# Mutating a minibinder against a bacterial Next to BRCA1 central domain-containing protein

Target, a bacterial Next to BRCA1 central domain-containing protein: MQDEKIQSPHLRVEQASANRSSIADGWKIVWSIENSGEQPLHILGGRLPHSQFRCEEQELPRALELPPKGRAEVEFPVACKAAPGSTIENAFLILRILWSEKPWRVLARLRVHLDEHGRPRCGTEVITAHQIGFSARGEPSHAAANRSDSNANE

Starting minibinder: MEELYSAKIKSRREGDLYRAKVIVKNSKGEVVVDEDKLVDIPPGLLLKKGDDYILNIFLGNVNYAFYVSKELAEKMIKNGVKVVELEQ

The predicted pose of the binder on its target:
């Protein structure tokens, strides 16, 4: 095992509550966020980009510091456009954070079930982290740039 | 969610962002994504859920998702698309 490791932020994300807002299809969804890593981080804001479970980019009024093992709640206004009893797949909460003084995006993939009253019940399926900007351990831009494929008969 | 027949995903770093060029054709050969925009995360993320592969494409405040064959997913992985396994 190599002793040097690429380190990244580690978060746990769960829905703490969902309450109707005054806006049609609108929900105030509170997320419980735990820093499960060994370094402090700051949460700056977030968005949800799914067309049926959407929140435009939000900036927190002040950055929320999470020490190692710390927990906090953040609220985002979400427009939820799906029928009661249905499931929204491939929804994401994307958090903007500072970790090790560098900008990161933390992506929590959500499975969203609408109960019989249309209240969203979110489960987090997987969390991934992406560093923004250049680093020696960062994602190479040209490795991602050459995804091309053609389907030969399947 | 549609099945993907082909995807061309190119991203190039521009400062703190990425210039993403994405063209996706569905199983009928129709172009269903044709975007060239500046984004803050690399556009492609491949998710493995059991025997299924799902490609998520993040283009700012829009997310696209497609089923992808194992053969195509393996090509994407060889080309450096990040892959994450989902728990059932």
């Amino acid at each position: 095992m190599q002793d040097e490791k690429i380190q990244s932020p580690h978060l746990r994300v769960e829905q703490a509550s969902a309450n109707r807002s005054s806006i049609a299809d609108g929900w105030k969804i509170v997320w419980s966020i735990e820093n499960s890593g060994e370094q402090p981080l700051h949460i700056l804001g977030g968005r949800l980009p799914h067309s049926q479970f959407r929140c435009e980019e939000q900036e927190l009024p002040r950055a929320l510091e999470l020490p190692p093992k710390g927990r906090a709640e953040v609220e985002f206004p979400v427009a939820c456009k799906a029928a009661p009893g249905s499931t929204i797949e491939n929804a994401f909460l994307i958090l903007r954070i500072l970790w090790s003084e560098k900008p990161w995006r933390v992506l929590a993939r959500l499975r969203v079930h609408l109960d019989e009253h249309g209240r969203p019940r979110c489960g987090t399926e997987v969390i991934t982290a992406h560093q923004i900007g250049f680093s020696a351990r960062g994602e190479p831009s040209h490795a991602a740039a050459n995804r091309s494929d053609s389907n030969a008969n399947e | 969610m549609e099945e993907l027949y082909s995807a061309k995903i190119k991203s190039r770093r521009e400062g703190d962002l990425y210039r993403a060029k994405v063209i996706v054709k569905n199983s009928k050969g129709e172009v269903v994504v044709d975007e060239d925009k500046l984004v803050d995360i690399p556009p492609g993320l491949l998710l493995k859920k059991g025997d299924d592969y799902i490609l998520n494409i993040f283009l700012g405040n829009v997310n696209y998702a497609f089923y992808v064959s194992k053969e195509l997913a393996e090509k994407m992985i060889k080309n450096g698309v990040k892959v994450v396994e989902l728990e059932q």

All structures and binding changes described here were computed, and none was measured in an experiment.

## Leu45 to Phe

Changing the binder's Leu45 to Phe was predicted to diminish binding. The leucine, on a strand, only grazed the target's Thr128, whereas the larger ring lay against Phe92, Leu107 and His130. The binder also shifted: its Phe58 picked up the target's Pro49 and Ile94, but its Asn61 lost a backbone hydrogen bond to the target's Arg54. Making room for the ring may have cost more than the extra packing returned. The starting design remained the running best.

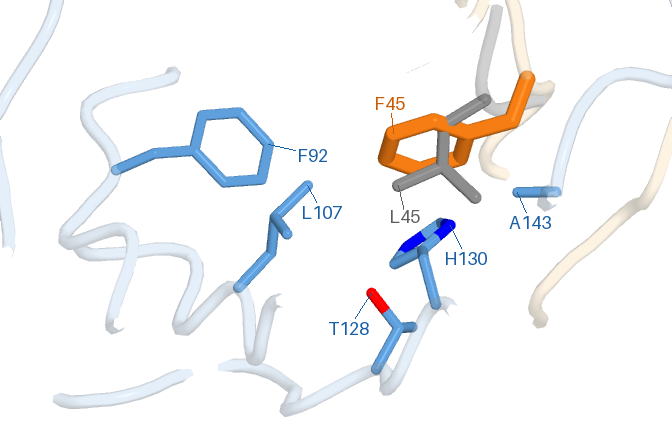
Leu45 to Phe near the target's Phe92, Leu107, Thr128 and His130, with the old side chain in gray, the new one in orange and target residues in blue. Each close-up shows one of several predicted models, with close polar atoms joined by dashes; the description keeps to bonds found in a majority of the models.

## Ile41 to Gln

With Gln in place of the binder's Ile41, binding was predicted to diminish sharply. This loop isoleucine had rested on the target's Ile94, Arg105 and Leu107, a largely greasy surface, since even arginine has a hydrocarbon stem. The mutant could not be placed reliably on the target. A plausible reason is that an amide gives up its hydrogen bonds to water when buried and would get little back from this patch.

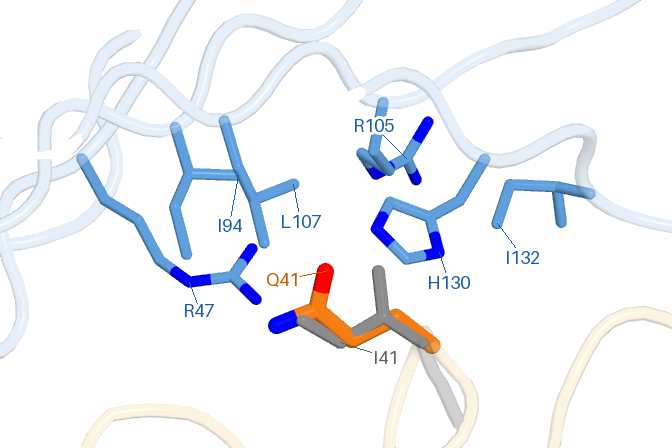
Ile41 to Gln, overlaid on the earlier design's pose, by the target's Ile94, Arg105 and Leu107.

## Ala65 to Arg and Lys82 to Glu

The double mutation of Ala65 to Arg and Lys82 to Glu was predicted to diminish binding greatly. In the binder, Ala65 had sat on a strand against the target's Asn90, and Lys82 had hydrogen-bonded from a loop to the backbone of the target's Ala129. No dependable bound structure emerged. Arginine may have been too large for the alanine's space, and glutamate cannot donate a hydrogen bond as lysine does, but the two effects could not be separated.

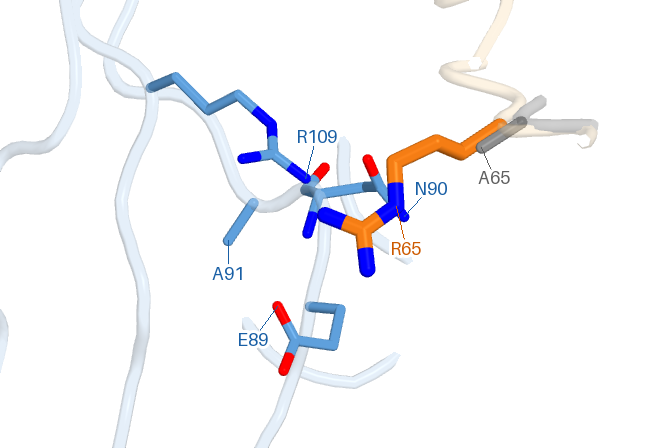
Ala65 to Arg, overlaid on the earlier design's pose, near the target's Glu89, Asn90, Ala91 and Arg109.

## Ile41 to Met

Replacing Ile41 with Met was predicted to boost binding. Methionine covered the same target residues as isoleucine: Ile94, Arg105 and Leu107. It is also hydrophobic, but unbranched and more flexible, which may have let the loop settle differently.

As the binder moved, its Tyr18 came to rest on the target's Ile132 and hydrogen-bonded to the backbone of Gly133. There were costs too. The binder's Asn63 lost its hold on the target's Asn90 and Phe92, its Ala65 left Asn90, and its Asp40 approached the target's similarly charged Glu57. This mutant became the running best.

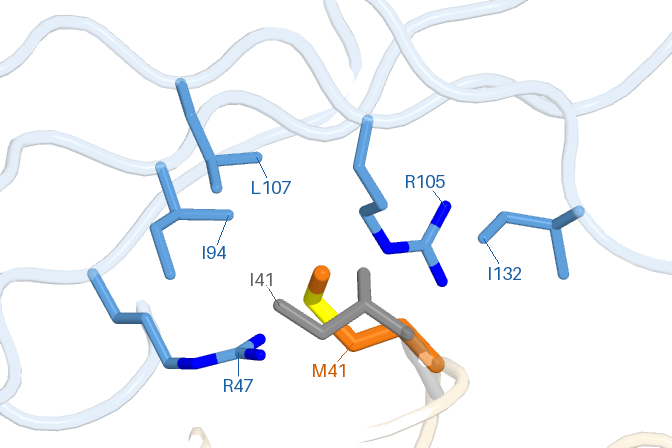
Ile41 to Met beside the target's Ile94, Arg105, Leu107 and Ile132.

## Asn63 to Tyr

On the Met41 background, Asn63 to Tyr was predicted to diminish binding. This strand asparagine had lain against the target's Pro49, and their backbones had shared a hydrogen bond. Tyrosine spread across Pro49, His50, Asn90 and Phe92 and hydrogen-bonded to the Asn90 backbone, but the backbone link to Pro49 disappeared.

Elsewhere, the binder's Tyr18 came off the target's Ile132 and its Asn61 stopped packing on Glu56, although Asp40 moved away from Glu57. The rigid ring probably gained its contacts by displacing the binder, so Asn63 stayed.

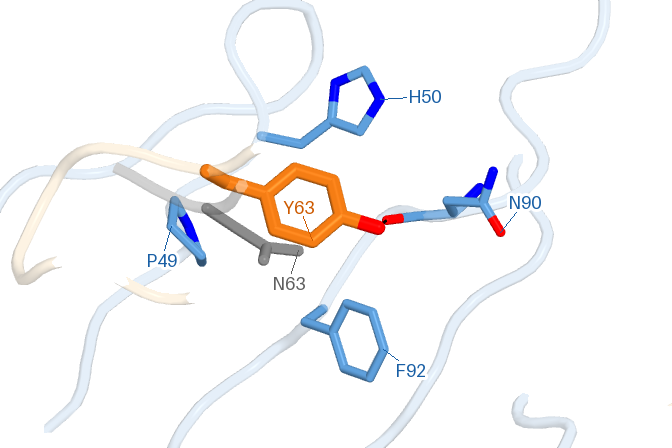
Asn63 to Tyr among the target's Pro49, His50, Asn90 and Phe92.

## Ser11 to Ala and Val81 to Arg

Together, Ser11 to Ala and Val81 to Arg were predicted to boost binding. Both positions faced the target's C-terminal stretch. The binder's Ser11, on a strand, had brushed Ser141, His142 and Ala143, while the alanine brushed Asn146, Arg147 and Ser150. In a binder loop, Val81 had leaned on the target's Ala145, while the arginine only skimmed Glu154.

Such light contacts did not explain the gain, and neither mutation could be credited alone. In the shifted complex, the binder's Asn56 hydrogen-bonded to the target's Arg109, and its Asn63 and Ala65 returned to Asn90. Meanwhile, its Asn61 lost a hydrogen bond to the target's Glu57 backbone, and its Lys82 let go of Ala129 and His130. Both mutations joined Met41 in the running best.

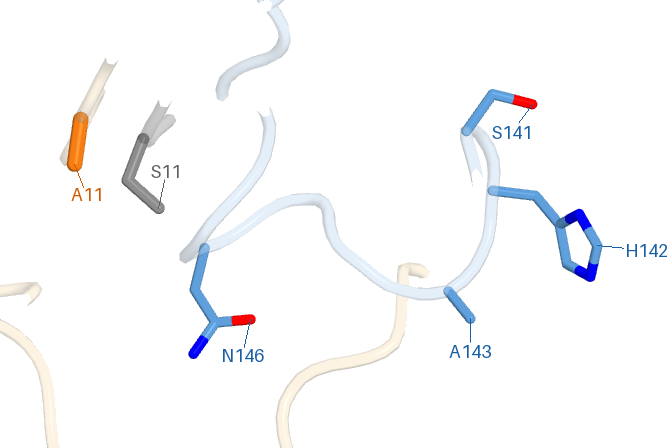
Ser11 to Ala near the target's Ser141, His142, Ala143 and Asn146.

## Met41 to Phe and Leu86 to Met

A steep drop in predicted binding followed from Met41 to Phe combined with Leu86 to Met. In the running best, Met41 had touched the target's Arg105 and Leu107, whereas the phenylalanine touched Ile94 and Leu107. At binder loop position 86, both side chains rested on the target's Arg109 and Val126.

The binder shifted, separating its Arg13 from the target's Gly133 and breaking the hydrogen bond from its Asn56 to Arg109. Asp40 drew away from the target's Glu57, evidently without compensating. The ring might have moved the loop, but this pair could not show which mutation was responsible.

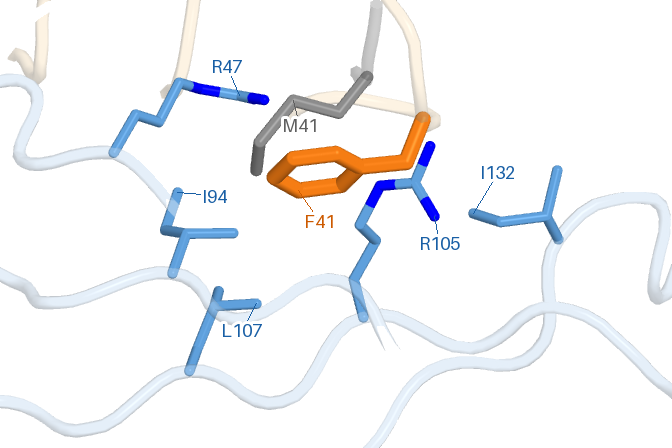
Met41 to Phe beside the target's Ile94, Arg105, Leu107 and Ile132.

## Asn56 to Trp

Putting Trp at the binder's Asn56 was predicted to diminish binding severely. From its strand, the asparagine had both packed against the target's Phe92 and hydrogen-bonded to Arg109. The mutant had no trustworthy placement. Tryptophan is much larger and lacks the amide oxygen that can accept a hydrogen bond from arginine, so it probably suited neither the space nor the partner.

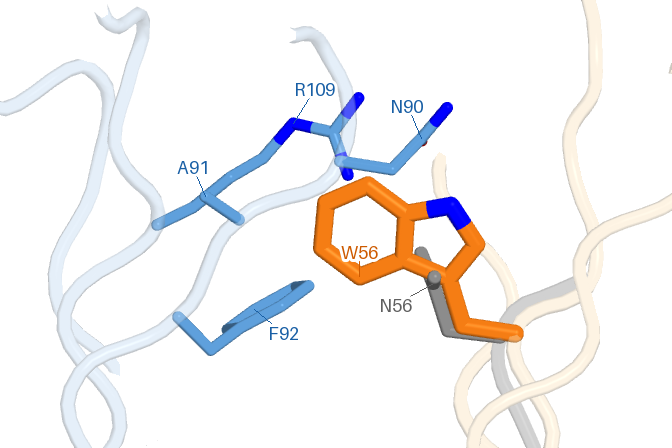
Asn56 to Trp, overlaid on the earlier design's pose, near the target's Asn90, Phe92 and Arg109.

## Arg12 to His and Asp40 to Glu

The mutant carrying Arg12 to His and Asp40 to Glu was predicted to bind far more weakly. The binder's Arg12, on a strand, had made only glancing contact with the target's Ser148. Its loop residue Asp40 had formed salt bridges with the target's Arg47 and Arg105, despite lying near Glu57.

How this mutant would bind was left uncertain. Glutamate keeps the charge but reaches one carbon farther, which could have spoiled the salt bridge geometry. That made position 40 the likelier cause, though it was never changed alone.

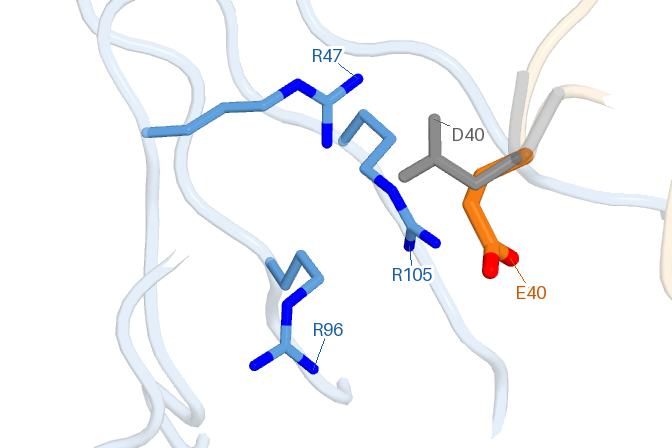
Asp40 to Glu, overlaid on the earlier design's pose, by the target's Arg47, Arg96 and Arg105.

## Met41 to Trp

Met41 to Trp was predicted to diminish binding by a wide margin. Tryptophan kept methionine's contacts with the target's Arg105 and Leu107 and extended to His130 and Ile132, but the binder shifted and its Arg13 lost the target's Gly133. Given the Ile, Gln and Met results, this site seemed to prefer a hydrophobic side chain of moderate size. Met41 was retained.

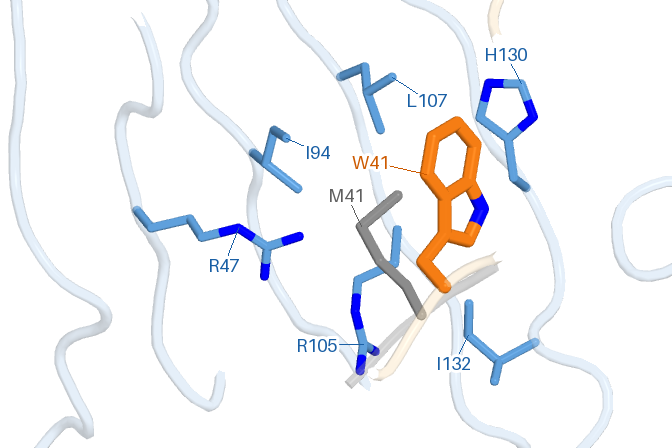
Met41 to Trp against the target's Arg105, Leu107, His130 and Ile132.

## Gly44 to Tyr

Predicted binding fell heavily when the binder's Gly44 became Tyr. Neither residue made lasting contact with the target from this strand position, so the effect appeared indirect. The binder moved, its Met41 leaving the target's Arg105 and its Phe58 leaving Pro49. Glycine permits backbone angles and tight spaces that other residues tolerate poorly, and it may have been shaping the segment that presents Met41.

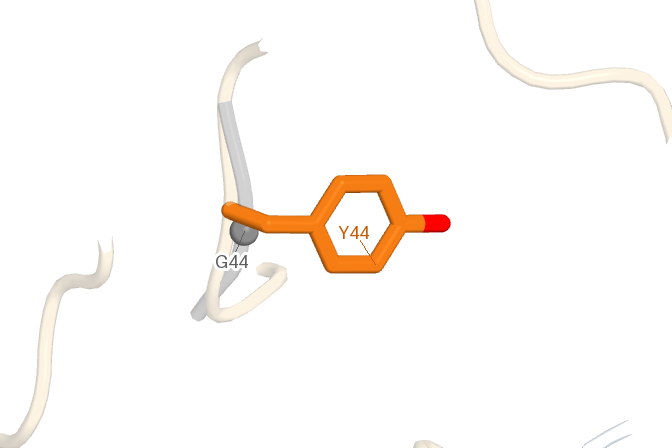
Gly44 to Tyr, with no target residue close enough to be drawn.

## Ile54 to Tyr and Phe58 to Tyr

Mutating both Ile54 and Phe58 to Tyr was predicted to diminish binding drastically. On their shared binder strand, Ile54 had only just reached the target's Asn90 and Arg109, while Phe58 had nestled among Pro49, Phe92, Ile94 and Leu107. The complex could not be modelled with confidence. Burying a hydroxyl in that nonpolar patch would likely be costly, although added bulk at position 54 could also have been responsible.

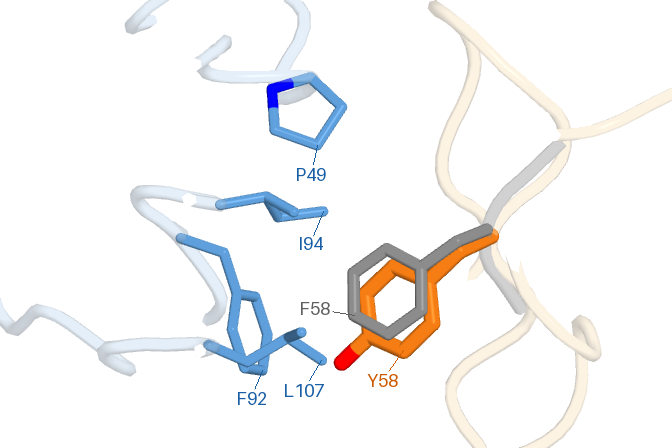
Phe58 to Tyr, overlaid on the earlier design's pose, among the target's Pro49, Phe92, Ile94 and Leu107.

## Asn63 to Gln

Lengthening Asn63 to Gln was predicted to boost binding. In the running best, asparagine had touched the target's Pro49 and hydrogen-bonded to the Asn90 backbone. Glutamine kept those interactions, added packing on His50 and Phe92 and a hydrogen bond to the His50 backbone, and restored the backbone-to-backbone link with Pro49.

The binder's Asn56 switched its hydrogen bond from the target's Arg109 to Asn90, its Asn61 regained the Glu57 backbone, and its Ala65 left Asn90. Tyrosine had reached the same target residues as glutamine, so the advantage probably came from a slim, flexible amide that could also satisfy backbone groups. This mutant became the running best.

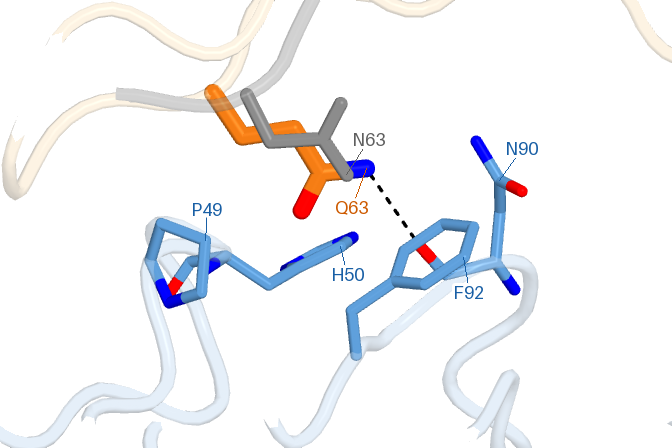
Asn63 to Gln among the target's Pro49, His50, Asn90 and Phe92.

## Arg12 to Val

Arg12 to Val was predicted to leave binding essentially unchanged. The arginine had no consistent target contact in this background, and valine merely grazed the target's Asn146. The binder gained a backbone hydrogen bond from Ala7 and a salt bridge from Lys75, both to the target's Glu154, while its Met41 slipped off Ile94.

The mutation was not carried forward. Tolerance at position 12 added to the suspicion that Asp40 to Glu had hurt the earlier double mutant, without proving it.

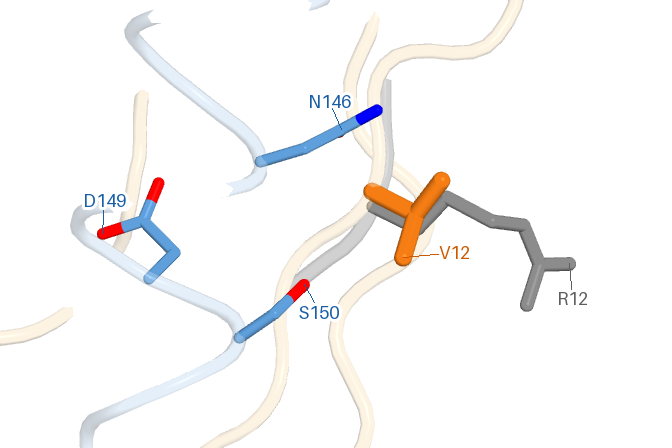
Arg12 to Val near the target's Asn146, Asp149 and Ser150.

## Met41 to Phe

Made alone on the Gln63 background, Met41 to Phe was predicted to diminish binding. Both side chains lay on the target's Ile94, Arg105 and Leu107, but the binder shifted and its Tyr18 lost the packing on Ile132. As with tryptophan, a rigid ring seemed to fit the patch at the expense of a contact elsewhere. The drop was smaller than with Leu86 to Met included, though the different backgrounds prevented assigning that gap to position 86.

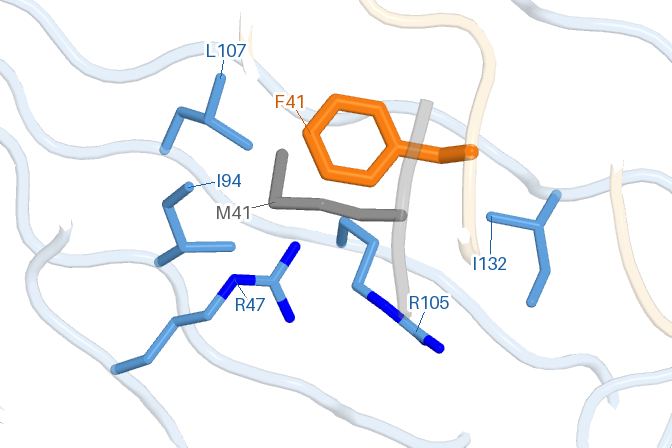
Met41 to Phe by the target's Arg47, Ile94, Arg105, Leu107 and Ile132.

## The resulting design

The best design overall carried Ser11 to Ala, Ile41 to Met, Asn63 to Gln and Val81 to Arg. It was predicted to bind far better than the start, with a confidently modelled interface.

Final sequence: MEELYSAKIKARREGDLYRAKVIVKNSKGEVVVDEDKLVDMPPGLLLKKGDDYILNIFLGNVQYAFYVSKELAEKMIKNGRKVVELEQ

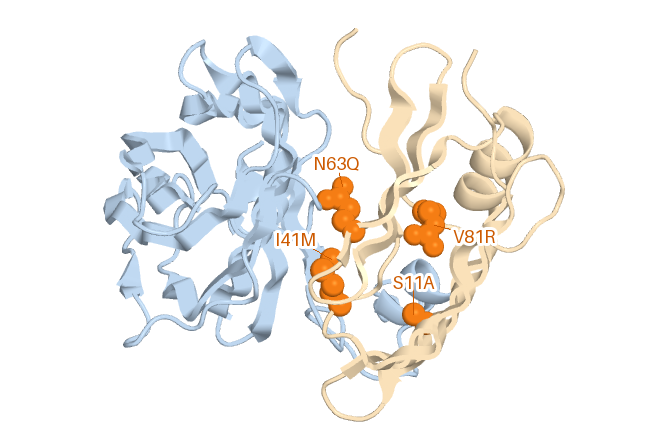
The whole final complex, with the target in pale blue, the binder in pale orange and side chains that differ from the start as orange spheres.

## What this target wanted from a binder

The predictions favored hydrophobic side chains over the target's Phe92, Ile94 and Leu107. Binder Phe58 covered this patch, flanked by Leu45 and a flexible Met41. Binder Leu47, Val84 and Leu86 extended the packing across the target's Arg109, Val126 and Thr128, while Arg13 and Tyr18 met the loop at Ile132 and Gly133.

Around that core, the favored design used compact or flexible polar residues. Binder Asp40 paired with the target's Arg47 and Arg105, Gly60 bonded to Arg47 through its backbone, and Asn61 engaged Glu56 and Glu57. Binder Asn56 hydrogen-bonded to the target's Asn90, and Gln63 to the backbones of Pro49, His50 and Asn90.

The predictions disfavored a polar Gln at binder position 41 and the aromatic substitutions tried at 41, 44, 45, 56 and 63. Changes at 40, 54, 58, 65, 82 and 86 lost only as parts of pairs, so those warnings were less specific. Several large rings touched more of the target and still lowered predicted binding, which suggested choosing side chains that fit without disturbing the surrounding contacts.